# Fitting a nanobody to a viral glutaredoxin

The target is a viral glutaredoxin, a member of a family of small thiol-disulfide exchange proteins. Its binding site is formed mostly by loops and strands, and combines a hydrophobic patch, exposed backbone and an arginine-bearing loop.

Target sequence: MKIEIYGIPEELFKCPGCIAAVDFCKSYSFDYEFIPVLIKDESPIGFRYDIERIDECKTRANKDTRPRQYPQIFVDDKWIGGYQTFKEKYEAGEL

The binder is a nanobody, a single antibody domain with three variable loops, CDR1 to CDR3, supported by a framework.

Starting sequence: QVQLVESGGGMVQPGGSLRLSCAASGFTFSSYDMSWVRRAPGKGPEWVSDIEGKSGKTWYADSVKGRFTISRDNAKNTLYLQMNSLKPEDTALYYCARDGMMSDDPHGHWGQGTQVTVSS

Residues are numbered sequentially along each chain, not by an antibody scheme. Every structure and every effect on binding described here comes from computation, not from experiment.

In the starting model, CDR3 lies against target Y49 and reaches target R66. Acidic residues of CDR1 and CDR2 pair with target R68, while the framework covers target F13 and I45. Each mutant is made from, and compared with, the best design so far, called the template.

## CDR3 and the hydrophobic patch

The replacement D105->Q in CDR3 is predicted to impair binding. Aspartate and glutamine both only graze target Y49 and I51, and the mutant even adds a contact between binder H107 and target S43. The contacts do not explain the loss, and the template keeps D105.

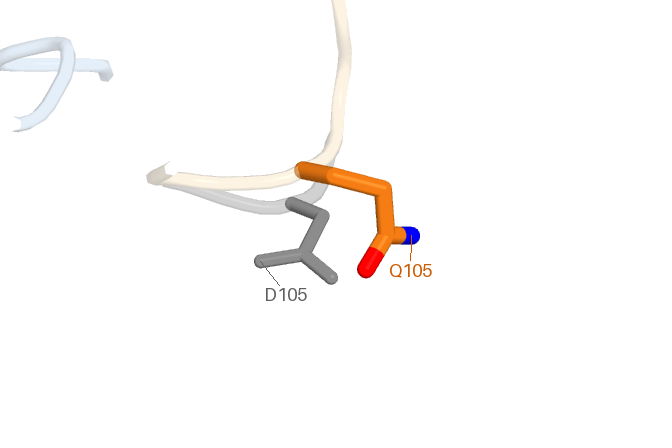
D105->Q, with the old side chain gray and the new one orange; target residues, blue in close-ups, are too distant to appear here. Each close-up shows one of several predicted models, with close polar atoms joined by dashes; the text follows the consensus of the predictions, so the two can differ.

With M101->F, also in CDR3, the nanobody is more likely to bind, by the model. Methionine lies against target V37, L38, Y49, I54 and Y70. Phenylalanine retains L38, Y49 and Y70, and reaches target I8 in place of V37 and I54. A flat, rigid ring probably suits this tyrosine-lined patch better than a flexible chain, which has more freedom to lose on binding. This mutant becomes the template.

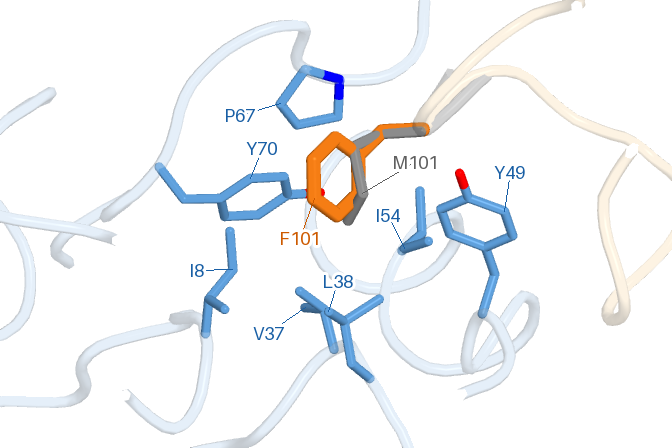
M101->F among target I8, V37, L38, Y49, I54, P67 and Y70.

At the same position, F101->V is predicted to impair binding severely. Whereas the ring spans target I8, L38, Y49 and Y70, the valine mutant cannot be placed reliably on the target. Valine is hydrophobic but short and branched near the backbone, so it probably cannot reach across the patch. F101 stays.

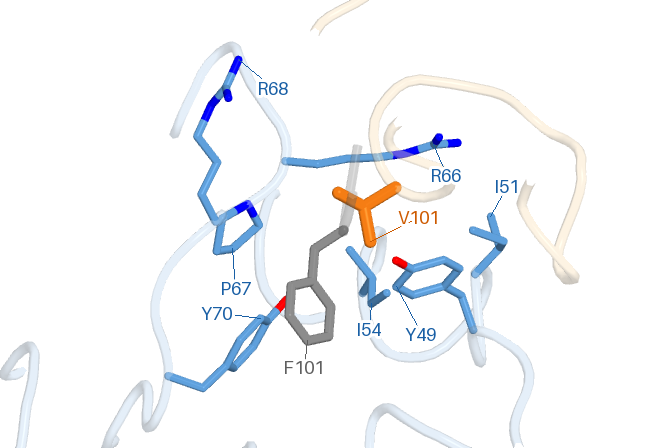
F101->V with target Y49, I51, I54, R66, P67, R68 and Y70.

Together, the CDR3 replacements D105->R and G108->E make binding far less likely, by the model. In the template, D105 skims target Y49 and I51, and G108 skims Y49; the mutant has no dependable bound structure to compare. One replacement reverses a charge and the other puts a side chain where there was none. Either could disturb the loop, and neither is kept.

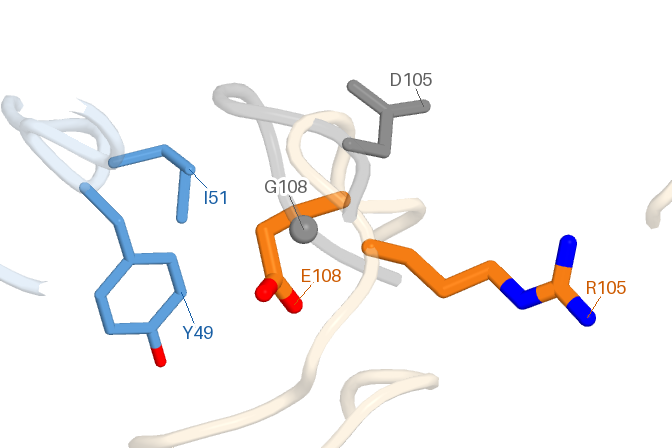
D105->R and G108->E near target Y49 and I51.

## CDR2 and the arginine loop

A mutant combining E52->D in CDR2 with G108->K in CDR3 is much less likely to bind, by the model. Template E52 rests against target R68 and forms a salt bridge with it, while G108 hardly meets target Y49. The mutant's position on the target is uncertain. Aspartate keeps the charge with a shorter reach, and lysine adds bulk and positive charge, but this pair cannot separate their effects. The template is unchanged.

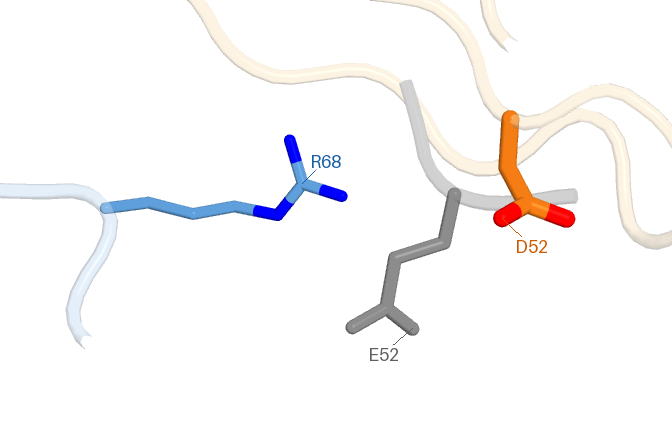
E52->D beside target R68.

On its own, E52->T is predicted to leave binding about the same. Threonine gives up glutamate's salt bridge and close packing with target R68, keeping only a glancing contact. The bridge therefore seems dispensable, perhaps because an exposed ion pair gains little over contact with water, or because other acidic binder residues lie nearby. This also casts suspicion on G108->K in the preceding pair. With no gain, the template retains E52.

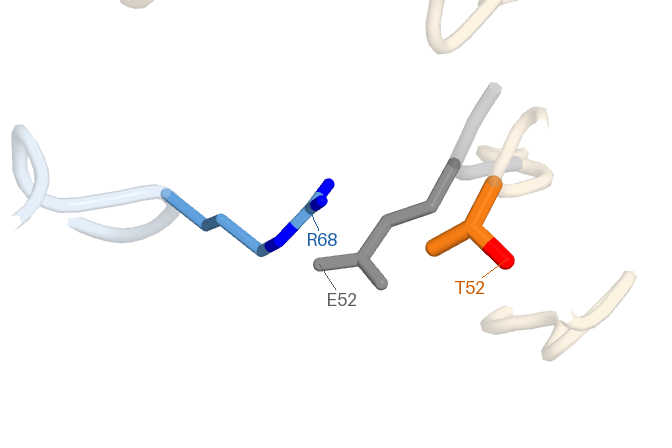
E52->T beside target R68.

## CDR3 along the target strand

The replacement F101->N is predicted to impair binding greatly. The ring's contacts with target I8, L38, Y49 and Y70 give way to a backbone hydrogen bond with target R66. Other parts shift as well: binder H107 picks up target D41 and R48, while binder P45, S103 and P106 lose their packing against target I45, Y49 and I51, respectively. A small polar amide apparently cannot hold the loop on the hydrophobic patch, so F101 remains.

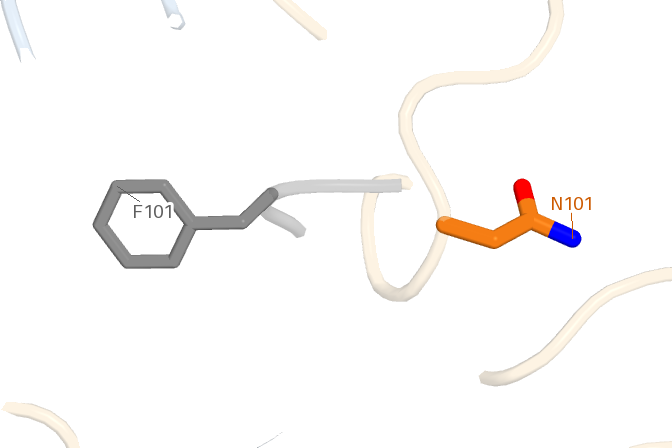
F101->N, with the old binder laid onto the new pose and no target residue near enough to draw.

By the model, P106->I in CDR3 leaves the nanobody far less likely to bind. Proline sits against target I51, and its backbone forms a hydrogen bond with the backbone of target Y49. No trustworthy complex emerges with isoleucine. Both residues are nonpolar, but proline's ring also restrains the backbone, which may keep the loop aligned with the target strand. P106 is retained.

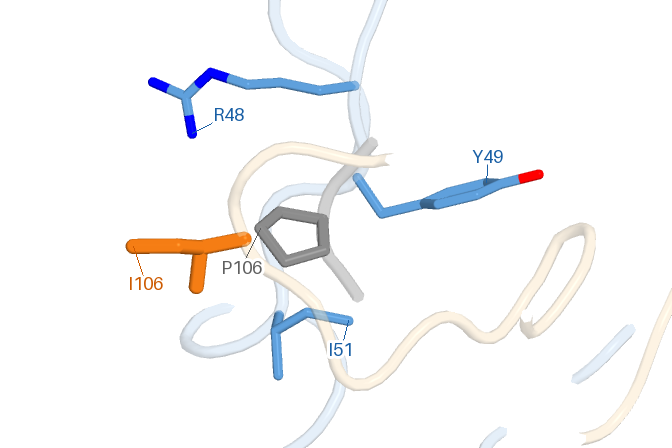
P106->I alongside target R48, Y49 and I51.

On either side of that proline, D105->N and H107->E together are predicted to impair binding sharply. The original residues make only light contacts, D105 with target Y49 and I51, and H107 with target D41 and R48. The mutant cannot be positioned with confidence. Glutamate might be repelled by target D41, or the charge of D105 might help organize the loop, but neither explanation is isolated here. Both replacements are dropped.

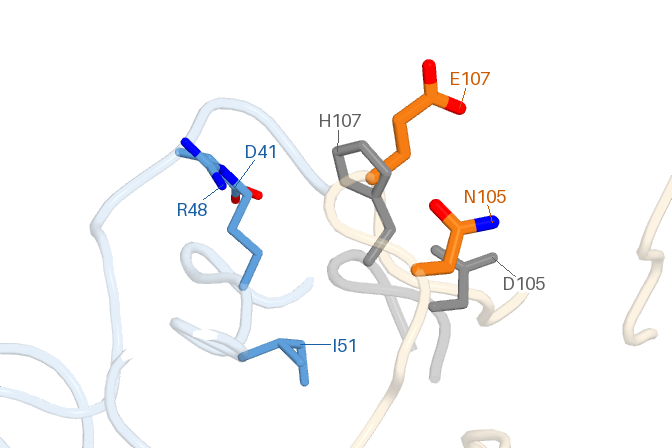
D105->N and H107->E with target D41, R48 and I51.

## CDR1 and CDR3

Pairing F29->V in CDR1 with M102->G in CDR3 is predicted to improve binding. Position 29 has no consistent target contact before or after. At 102, glycine loses methionine's packing against target R66 but preserves the backbone hydrogen bond to it. Glycine may let the loop turn more easily, or valine may act indirectly through the nanobody's fold. The contacts do not settle which deserves the credit, and both enter the template.

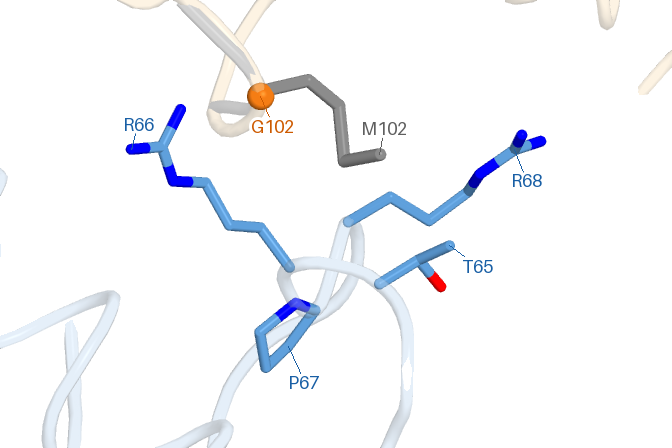
M102->G beside target T65, R66, P67 and R68.

With S31->D in CDR1 and G108->A in CDR3, binding becomes much less likely, by the model. Template S31 makes no lasting contact and G108 only brushes target Y49, yet the mutant has no reliable bound arrangement. Given the earlier mutants involving 108, even a methyl group may be too much there, although the new charge at 31 could contribute. Neither replacement is carried forward.

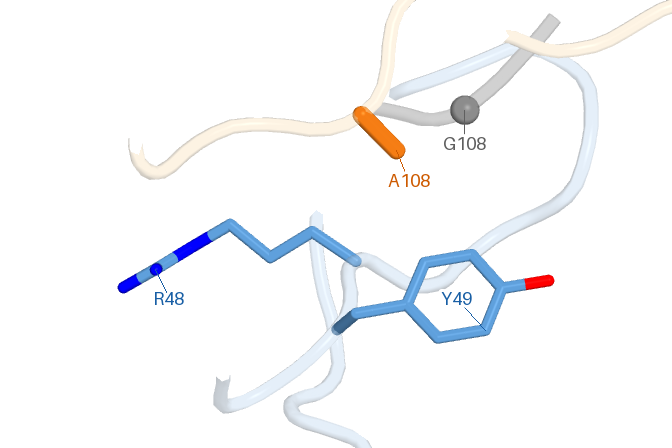
G108->A near target R48 and Y49.

The single replacement S31->K leaves the nanobody about as likely to bind, by the model. Neither serine nor lysine engages the target steadily. The salt bridge between binder E52 and target R68 disappears, again suggesting that it contributes little. The template keeps S31.

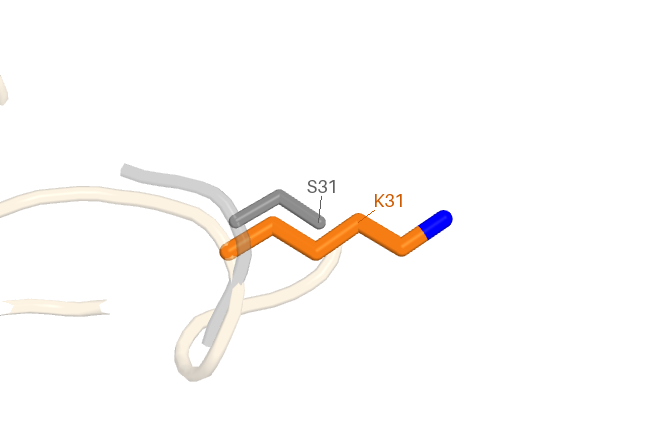
S31->K, with no target residue close enough to draw.

## CDR3 between target F13 and R66

In CDR3, G100->L is predicted to improve binding. Glycine merely grazes target Y49, whereas leucine makes a backbone hydrogen bond to it and lays its side chain against target F13. Neighboring binder F101 also gains contact with F13, while giving up target V37 and L38. The likely benefit is fuller burial of the F13 ring, which the framework already partly covers. L100 joins the template.

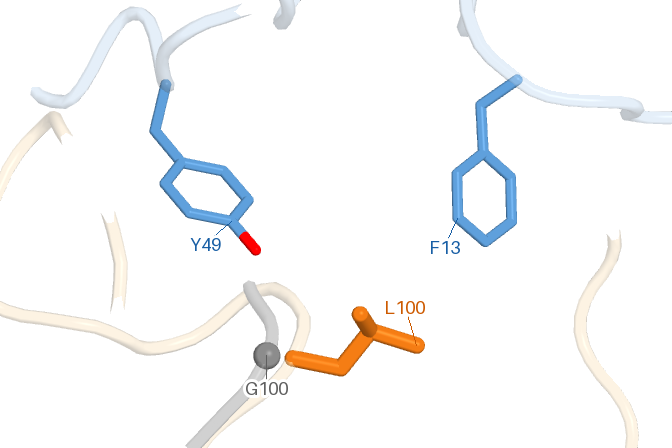
G100->L with target F13 and Y49.

Combining E52->N in CDR2 with L100->S is predicted to impair binding strongly. Asparagine loses glutamate's packing and salt bridge with target R68. Serine touches target Y49 but lacks leucine's backbone hydrogen bond to it and its contact with target F13. Binder F101 also leaves F13, meeting target L38 and R68 instead. Because threonine is tolerated at 52, the loss of leucine is the likelier cause, though this mutant does not isolate it. Both replacements are discarded.

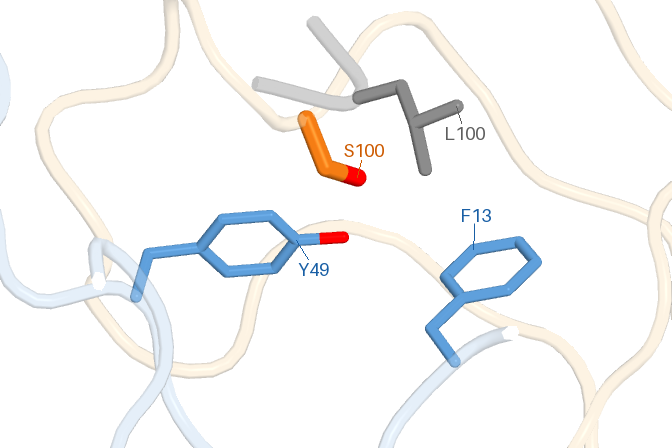
L100->S with target F13 and Y49.

The CDR3 mutant S103->R is far less likely to bind, by the model. Serine fits against target Y49 while its backbone bonds to target R66. Arginine instead lies along R66 and brings its positive charge close to target R68. The salt bridge from binder D104 to R66 is lost, as is the packing of binder F101 against target Y49 and binder R39 against target I45. Bulk and charge repulsion probably both unsettle the interface, and S103 stays.

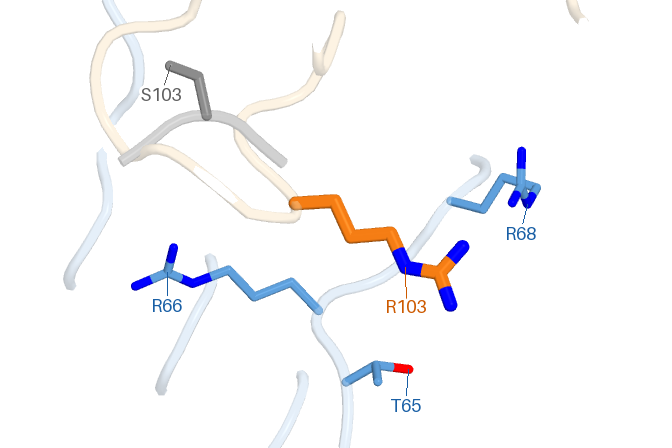
S103->R near target T65, R66 and R68, with the old binder laid onto the new pose.

Adding a hydroxyl group through F101->Y is predicted to impair binding severely. Tyrosine keeps the contacts with target I8, F13 and Y70 but loses target Y49. In the framework, R39 loses its packing with target I45, P45 its backbone hydrogen bond with target K14, and E46 its packing with K14. A hydroxyl needs both room and a polar partner, and accommodating it here may shift the whole nanobody. The template keeps phenylalanine.

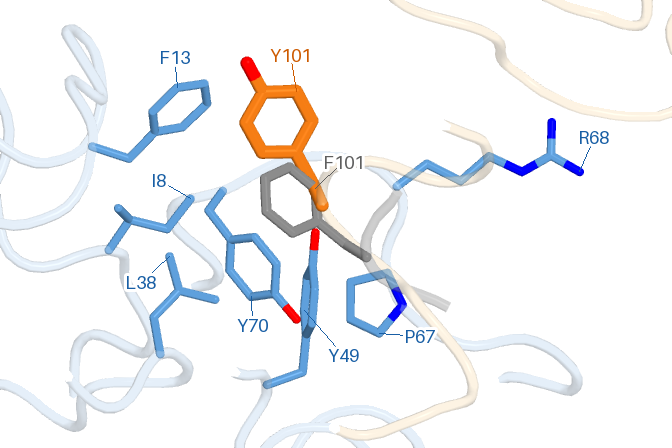
F101->Y among target I8, F13, L38, Y49, P67, R68 and Y70.

Made alone, G108->N renders binding much less likely, by the model. Glycine has only a faint contact with target Y49, but the asparagine mutant yields no convincing complex. This time the effect belongs to position 108 itself. Glycine may permit a backbone conformation or a close fit that side chains obstruct, which would also account for the pairs containing glutamate, lysine or alanine there. G108 remains.

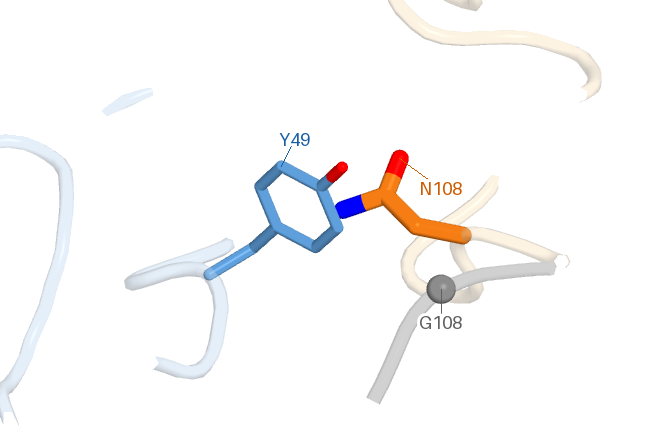
G108->N near target Y49, with the mutant laid onto the earlier design's pose.

The replacement F101->S is predicted to impair binding greatly. Phenylalanine touches target I8, F13, Y49 and Y70, whereas serine finds no steady partner. Binder L100 leaves target F13, leans against Y49 and moves its backbone hydrogen bond from Y49 to target R66. Binder G102 loses its own bond to R66, and P106 meets target R48. Without the ring as an anchor, the loop appears to slip out of register. The template is unchanged.

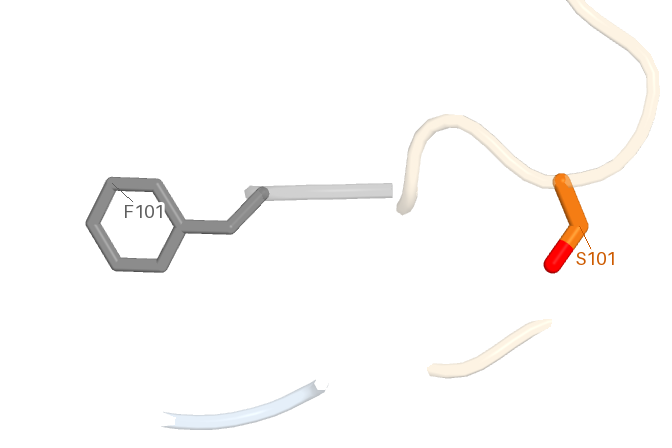
F101->S, with the old binder laid onto the new pose and no target residue within drawing range.

## The complete interface

The best design carries F29->V, G100->L, M101->F and M102->G. By the model, it is far more likely to bind than the starting nanobody, and its interface is predicted with confidence.

Final sequence: QVQLVESGGGMVQPGGSLRLSCAASGFTVSSYDMSWVRRAPGKGPEWVSDIEGKSGKTWYADSVKGRFTISRDNAKNTLYLQMNSLKPEDTALYYCARDLFGSDDPHGHWGQGTQVTVSS

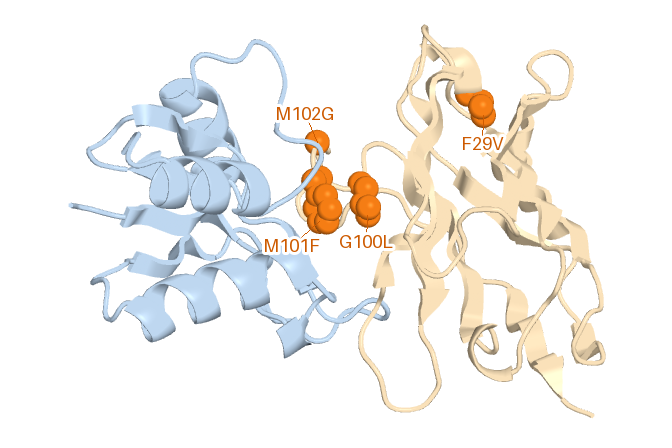
The whole final complex, with the target pale blue, the binder pale orange and the side chains that differ from the start as orange spheres.

## What this target wants from a binder

The predictions favor a hydrophobic center in CDR3, with leucine at 100 covering target F13 and phenylalanine at 101 spanning target I8, F13, Y49 and Y70. Methionine serves less well at 101, and valine, asparagine, serine and even tyrosine are strongly disfavored. Binder framework residues V37, R39, P45, W47, Y95 and W110 extend the modelled packing around target F13, I45 and F47, although no mutant tests them.

Around this center, the predictions favor compact residues that present the loop's backbone. Binder G102 and S103 form backbone hydrogen bonds to target R66, D104 pairs with its charge, and P106 meets the backbone of target Y49. The predicted benefit of G102 is seen only together with V29. Binder D33 and E52 complement target R68, though the E52 salt bridge appears optional.

The changes to avoid, by the model, are arginine at 103 beside the target's own arginines, loss of the hydrophobic pair at 100 and 101, and replacement of P106 or G108. D105 is also best retained. Like G108, it scarcely meets the target, which shows that a residue with little contact can still matter to predicted binding.